Interviewer: What surface does this binder cover?

Designer: A largely helical face of an Actinomycetes DUF2087 domain-containing protein, mixing charged, aliphatic and aromatic side chains. Every structure and binding outcome here is a computed prediction, not a measurement.

Interviewer: The target sequence is: MTAQSNFKKLVRARMEETGENYTTARAALLETRPSTDVLNDPREQAYAEHRTVVDRFLQGGRLTSWPSKRRTRAHLLLHLVTYFEPGRTYTEKQVNEILAALWQDYAFMRREMVEYGYLMRTADASTYCLATRAPDRAGTVLAAEAPAWEAMWLPGYLTS

The starting 91-residue minibinder, our first incumbent, is: SKEEEMKRQQKEIEALSNELIAILQSPKSKESDKRFEKLFKEAKKALKDFKEKNPLKPGNIHLRAEADPFTELMESRLERIEKAFEKRKAQ

This is the structural model for those sequences.
């Protein structure tokens, strides 16, 4: 039995209870979010916030625009981390090729990832790697801009 | 696309988990307990099927980075839902 089959049963049950047609009942179920203390998980909330921002700016695997708000940019920069392997060294050309697939101004994005602390230039100034540890933002202006998801996800990703 | 299919599966699994929570918010009864137990098994099966259809051995790190958080968060959510149900049954 599949998730799709079980979900269709929920839609039909709602139709019987409410008199709604299938499309309306299905839309309501997909948008309904119960509220209880047992479901208040900061990790779920942080992930949903992060995905909402990323999904708004990434269409078909490419950025539609570069956001003007710093908090929104921080979400996109965190998302860009997912395109790199922890522990792997990249040439500048390799970094540029990865980022160019997402946005035409790849050099700008590369510099932003370095400035934000996600990419590091190696001792050989021509190569890059992901930071080995999540950035410590305490006492900086960046602390207020960091996505909540960063603290919850990034340390585990970098040691994976 | 494969990404669109994965997101559709995720939303359907979330809907199953939301129905389990709705049962917990309704008055306790033998009927609601039986419905919960049946639906919980179905939600666990759906998540297992999702993991099998979206294996963690991709050539694309980006897709892995998306599928892993969903699976981890949903497993945790279902565990918390189960604990809340067992607490309710014991009272």
């Amino acid at each position: 039995m599949t998730a799709q089959s079980n979900f269709k049963k929920l839609v039909r049950a709602r139709m019987e209870e409410t008199g709604e047609n299938y499309t309306t009942a299905r839309a309501a179920l997909l948008e309904t979010r119960p509220s209880t203390d047992v479901l208040n998980d900061p990790r779920e909330q942080a992930y949903a916030e992060h995905r909402t921002v990323v999904d708004r700016f990434l269409q078909g695997g490419r950025l539609t625009s570069w956001p003007s708000k710093r908090r929104t940019r921080a979400h996109l920069l965190l998302h860009l981390v997912t395109y790199f392997e922890p522990g792997r060294t990249y040439t500048e050309k390799q970094v540029n090729e990865i980022l160019a697939a997402l946005w035409q101004d790849y050099a700008f994005m590369r510099r932003e990832m370095v400035e934000y602390g996600y990419l590091m230039r190696t001792a050989d100034a021509s190569t890059y790697c992901l930071a080995t540890r999540a950035p410590d933002r305490a006492g900086t202006v960046l602390a207020a801009e960091a996505p909540a998801w960063e603290a919850m996800w990034l340390p585990g990703y970098l040691t994976s | 696309s494969k990404e669109e299919e994965m997101k559709r599966q995720q939303k359907e699994i979330e809907a199953l988990s939301n129905e389990l929570i709705a049962i917990l918010q309704s008055p306790k009864s033998k009927e609601s307990d039986k419905r919960f137990e049946k639906l919980f098994k179905e939600a666990k099966k759906a998540l297992k099927d999702f993991k099998e259809k979206n294996p963690l051995k991709p050539g694309n790190i980006h897709l892995r980075a998306e599928a892993d958080p969903f699976t981890e968060l949903m497993e945790s959510r279902l565990e918390r839902i189960e604990k809340a149900f067992e607490k309710r049954k014991a009272q």

Do Asn18→Ser in helix 1 and Ile81→Val in helix 3 improve its affinity?

Designer: No, predicted affinity is about equal, so the incumbent stays. Ser18 gives up a hydrogen bond to the target's Thr32 backbone and packing on Pro34, suggesting both are dispensable. Val81 only grazes target Val38.

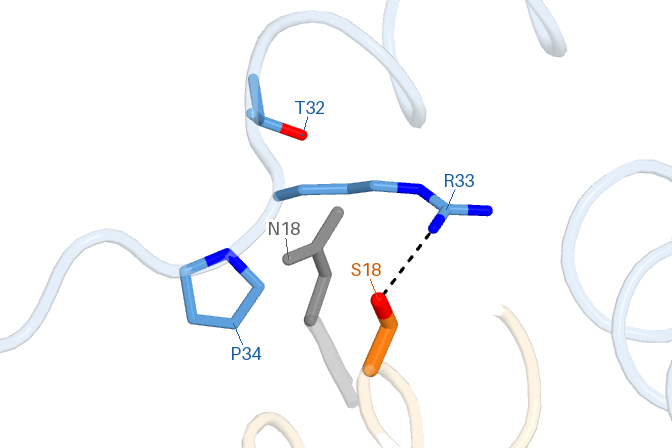
Asn18→Ser, old side chain gray and new orange, with target Thr32, Arg33 and Pro34 in blue. Only one of the repeated predictions is pictured each time, with dashes for its possible hydrogen bonds; some don't hold up in repeat predictions, and the text doesn't count them.

Interviewer: Can the variant with Ala15→Leu, Gln25→Asn and Arg80→Tyr out-bind the incumbent?

Designer: No, it is predicted to fall short. The helix 1 substitutions lose packing on target Phe7 and Thr36. In helix 3, Tyr80 reaches target Pro34, Ser35 and Val38 but, being neutral, cannot keep arginine's salt bridges to Asp41 and Glu44.

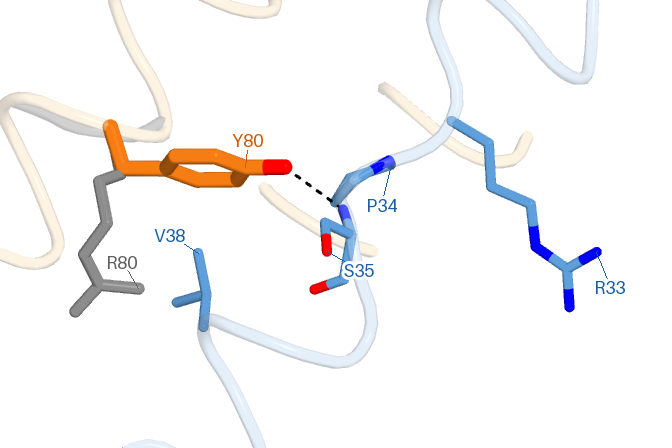
Arg80→Tyr with target Pro34, Ser35 and Val38, the old binder overlaid on the new pose.

Interviewer: Are Arg77→Tyr and Arg80→Lys, both in helix 3, tolerated?

Designer: No, modelled affinity drops. Tyr77 still lies against target Leu39 and Glu44 but forms no salt bridge. Lys80 preserves its bridges yet loses the hydrogen bond to target Val38's backbone. Either loss could matter.

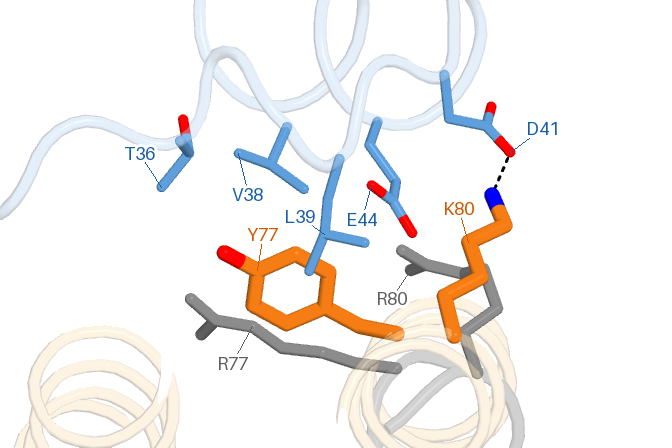
Arg77→Tyr and Arg80→Lys with target Val38, Leu39, Asp41 and Glu44.

Interviewer: With only Leu73→Ser and Arg77→Thr, would binding stay the same?

Designer: No, it is expected to fall sharply, and the binder cannot be placed reliably. In the incumbent, helix 3's Leu73 rests against target Arg43, Glu44 and Tyr47. Small polar replacements probably supply neither that packing nor Arg77's salt bridge.

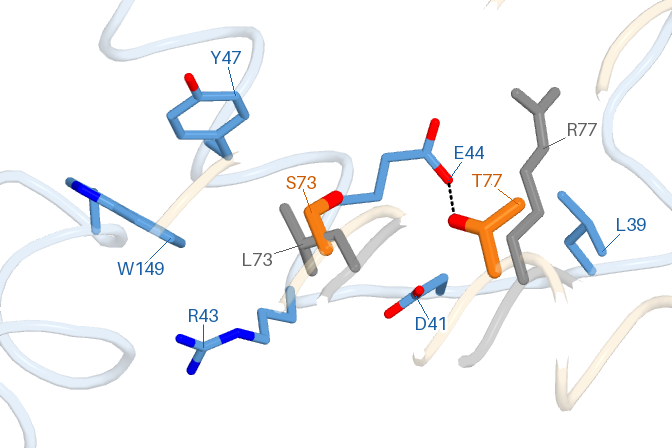
Leu73→Ser and Arg77→Thr with target Arg43, Glu44 and Tyr47.

Interviewer: Do Glu12→Tyr in helix 1 and Arg35→Met in helix 2 give better affinity?

Designer: No, computed affinity is similar. The pose shifts, position 12 trades target Gln4 and Phe7 for Ala3, and position 35 loses a faint touch on target Leu10. These contacts seem peripheral.

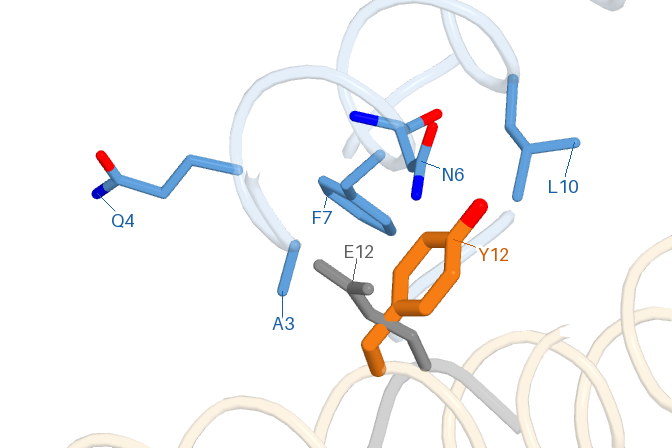
Glu12→Tyr with target Ala3, Gln4 and Phe7.

Interviewer: Can Glu12→Leu with Ser76→Gln beat the incumbent?

Designer: No, the prediction is a tie. Helix 3's Gln76 gains a hydrogen bond to target Arg43, while Leu12 has no lasting contact. The binder moves and its Lys7 loses a salt bridge to target Asp55, so gains and losses may cancel.

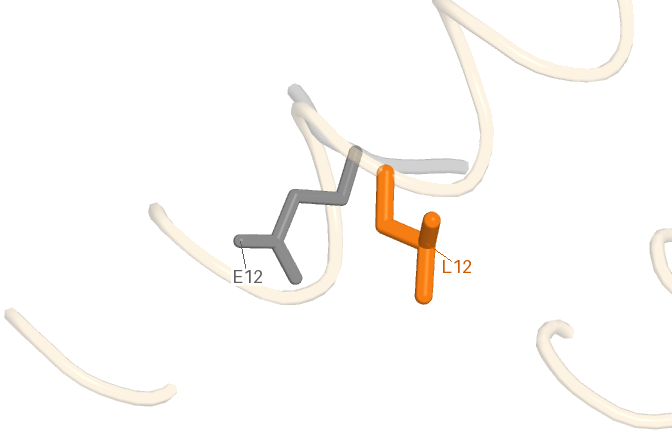
Glu12→Leu, the old binder overlaid on the new pose.

Interviewer: Does affinity survive Asp49→Met in helix 2 plus Leu73→Arg?

Designer: No, the predicted loss is large, with no dependable pose. Asp49 only brushes the target's N-terminus, so I suspect position 73, where a positive charge replaces hydrophobic packing beside target Arg43.

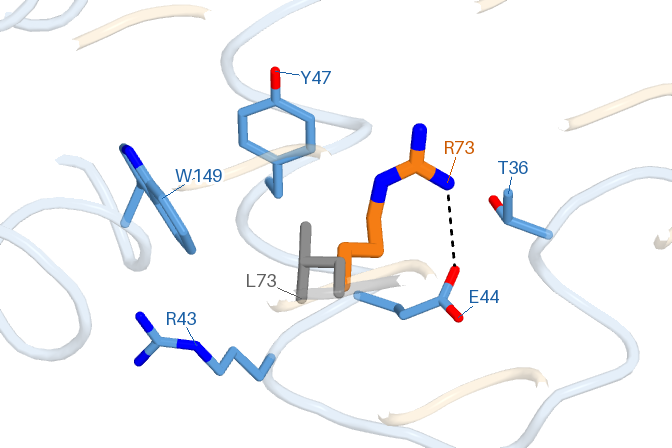
Leu73→Arg with target Arg43, Glu44, Tyr47 and Trp149.

Interviewer: Would Asp49→Thr, His62→Tyr and Arg77→Leu leave binding unchanged?

Designer: No, modelled binding decreases greatly. In a shifted pose, helix 3's Tyr62 lacks histidine's hydrogen bond to target Thr82 and packing on Tyr83. Leu77 meets target Glu44 without pairing its charge, and Thr49 makes no stable contact.

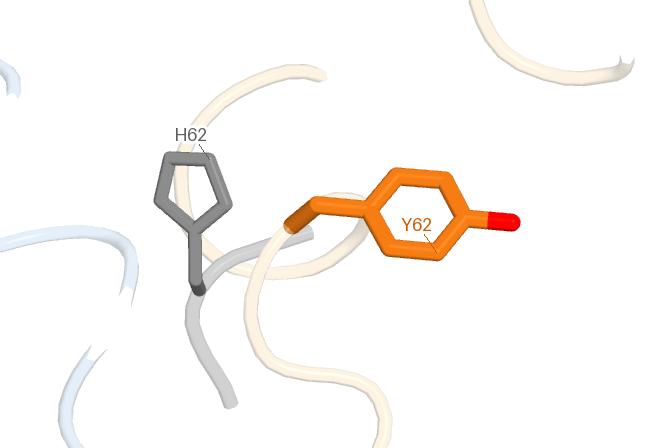
His62→Tyr, the old binder overlaid on the new pose.

Interviewer: Do Leu16→Lys in helix 1 and Glu66→Asp in helix 3 raise affinity?

Designer: No, it is predicted to stay level. Asp66 forms a salt bridge with target Arg51 and a backbone hydrogen bond to Tyr47. Perhaps offsetting that, the binder shifts, position 16 leaves target Asn6, and His62 loses its bond to target Thr82.

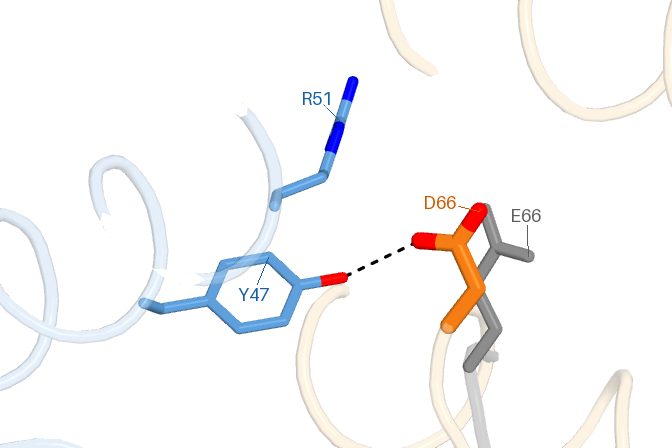
Glu66→Asp with target Tyr47 and Arg51.

Interviewer: Can Gln9→Lys in helix 1 with Leu39→Phe in the binder's helix 2 out-bind the incumbent?

Designer: Yes, it is predicted to, and this variant becomes the incumbent. Neither position steadily touches the target before or after, so their contacts don't explain it. The effect may be indirect: binder Leu24 and Gln25 now meet target Pro34, and binder Pro69 meets target Trp153.

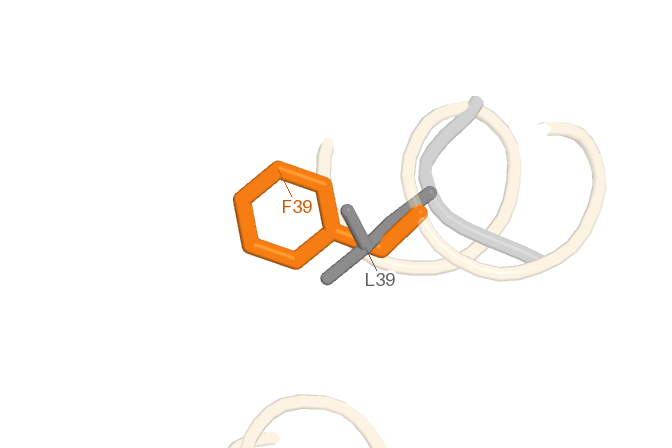
Binder Leu39→Phe, the old binder overlaid on the new pose.

Interviewer: Does this incumbent tolerate Ile21→Leu, Glu66→Asp and Glu72→His?

Designer: No, computed affinity falls steeply. The pose moves, and helix 1's Leu21 keeps target Leu39 but loses Val38. Helix 3's positions 66 and 72 lose salt bridges to target Arg51 and Arg43, respectively. Asp66 does reach Arg51 in the earlier tie, so its effect probably depends on context.

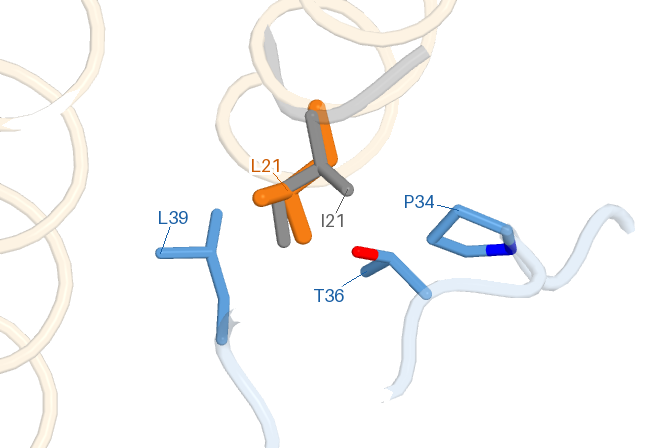
Ile21→Leu with target Pro34, Thr36 and Leu39, the old binder overlaid on the new pose.

Interviewer: Would binding hold steady with Lys7→Arg and Leu24→Pro in helix 1, plus Leu73→Ala?

Designer: No, a large decrease is predicted, although Arg7 bonds to target Asp55 and Leu58's backbone in the altered pose. Little Ala73 only skims target Glu44 and Tyr47, while Pro24 loses target Pro34 and may distort its own helix.

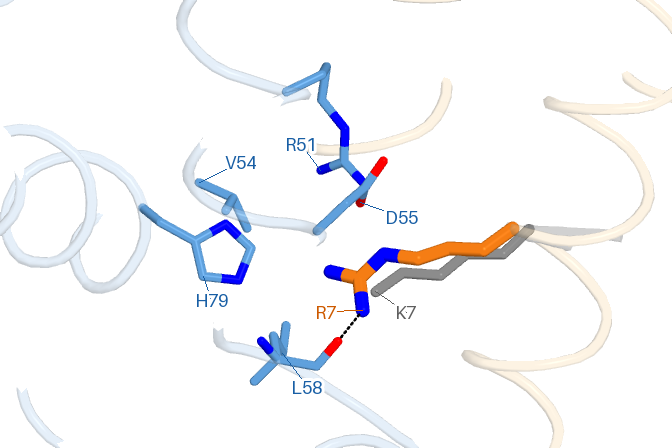
Lys7→Arg with target Arg51, Asp55 and Leu58, the old binder overlaid on the new pose.

Interviewer: Do Lys28→Arg in a loop, His62→Asn and Ile81→Leu improve affinity?

Designer: No, predicted affinity is poorer. Asn62 still touches target Tyr83 but lacks histidine's hydrogen bonds to it and Thr82, and Arg28 leaves target Thr32. Leu81's closer packing on target Val38 apparently cannot compensate.

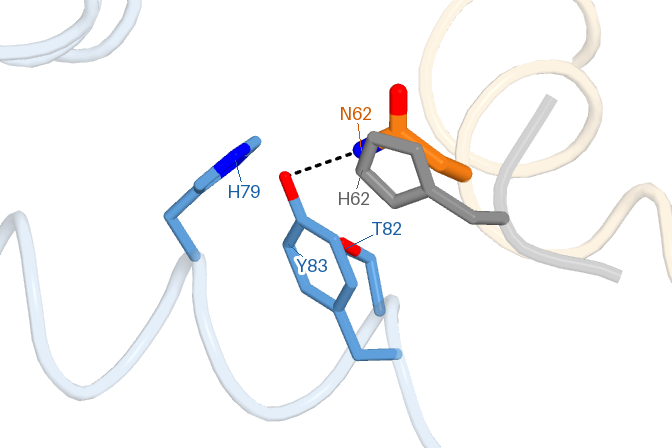
His62→Asn with target His79, Thr82 and Tyr83.

Interviewer: Can Asn18→Leu, with Ile61→Leu and Pro69→Gln in helix 3, beat the incumbent?

Designer: Yes, modelled binding improves, and all three carry forward. Gln69 keeps proline's packing on target Tyr47, Trp149 and Trp153, while its amide adds a hydrogen bond to Tyr47. Leu61 reaches target Tyr83 as well as Glu85, and Leu18 grazes target Leu39. The pose also shifts, and no substitution can take sole credit.

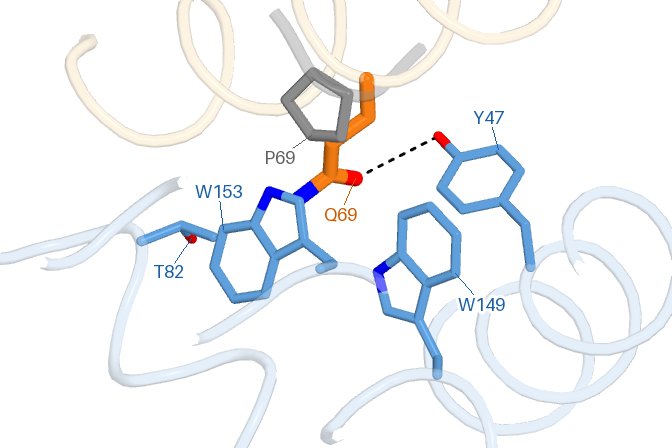
Pro69→Gln with target Tyr47, Trp149 and Trp153.

Interviewer: Are Lys7→Phe and Ile81→Trp tolerated?

Designer: No, much predicted affinity is lost. Uncharged Phe7 forfeits the salt bridge to target Asp55. Trp81 hydrogen-bonds to target Val38's backbone, but binder Arg80 loses its own bond there as the pose shifts, possibly through crowding.

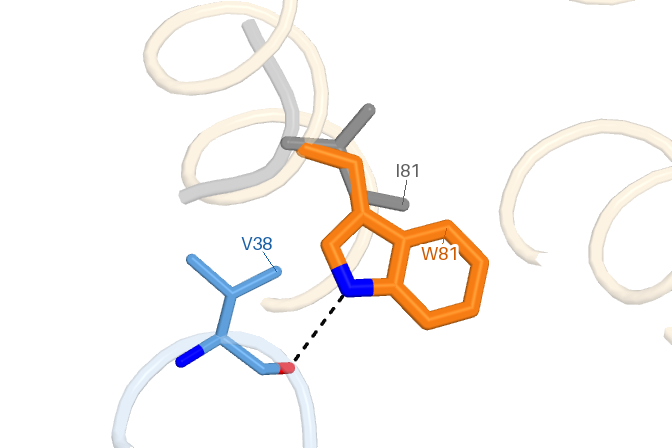
Ile81→Trp with target Val38.

Interviewer: Which design is best overall?

Designer: The one carrying Gln9→Lys, Asn18→Leu, Leu39→Phe, Ile61→Leu and Pro69→Gln, with a confidently modelled interface and far better predicted binding than the start: SKEEEMKRKQKEIEALSLELIAILQSPKSKESDKRFEKFFKEAKKALKDFKEKNPLKPGNLHLRAEADQFTELMESRLERIEKAFEKRKAQ

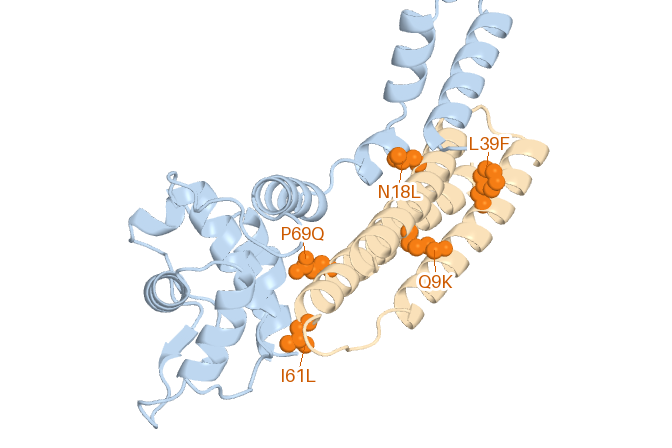
The final complex, target pale blue and binder pale orange, with substituted side chains as orange spheres.

Interviewer: What does this target want from a binder?

Designer: The predictions favor an interface carried by helix 3, though substitutions come in groups, so individual roles are inferred. Hydrophobic Leu73 and hydrogen-bonding Gln69 suit the target's aromatic patch around Tyr47 and Trp149, while Leu61 and His62 suit its Thr82–Glu85 stretch. Charges pair up: binder Arg77 and Arg80 with the target's acidic Asp41–Glu44 region, Glu72 with target Arg43, and Glu66 with target Arg51. From helix 1, positive Lys7 meets target Asp55, and aliphatic Ile21 covers target Val38 and Leu39.

The predictions disfavor variants that shrink or charge binder position 73, replace His62, or remove the charges at 7, 72, 77 or 80, even when new contacts appear elsewhere.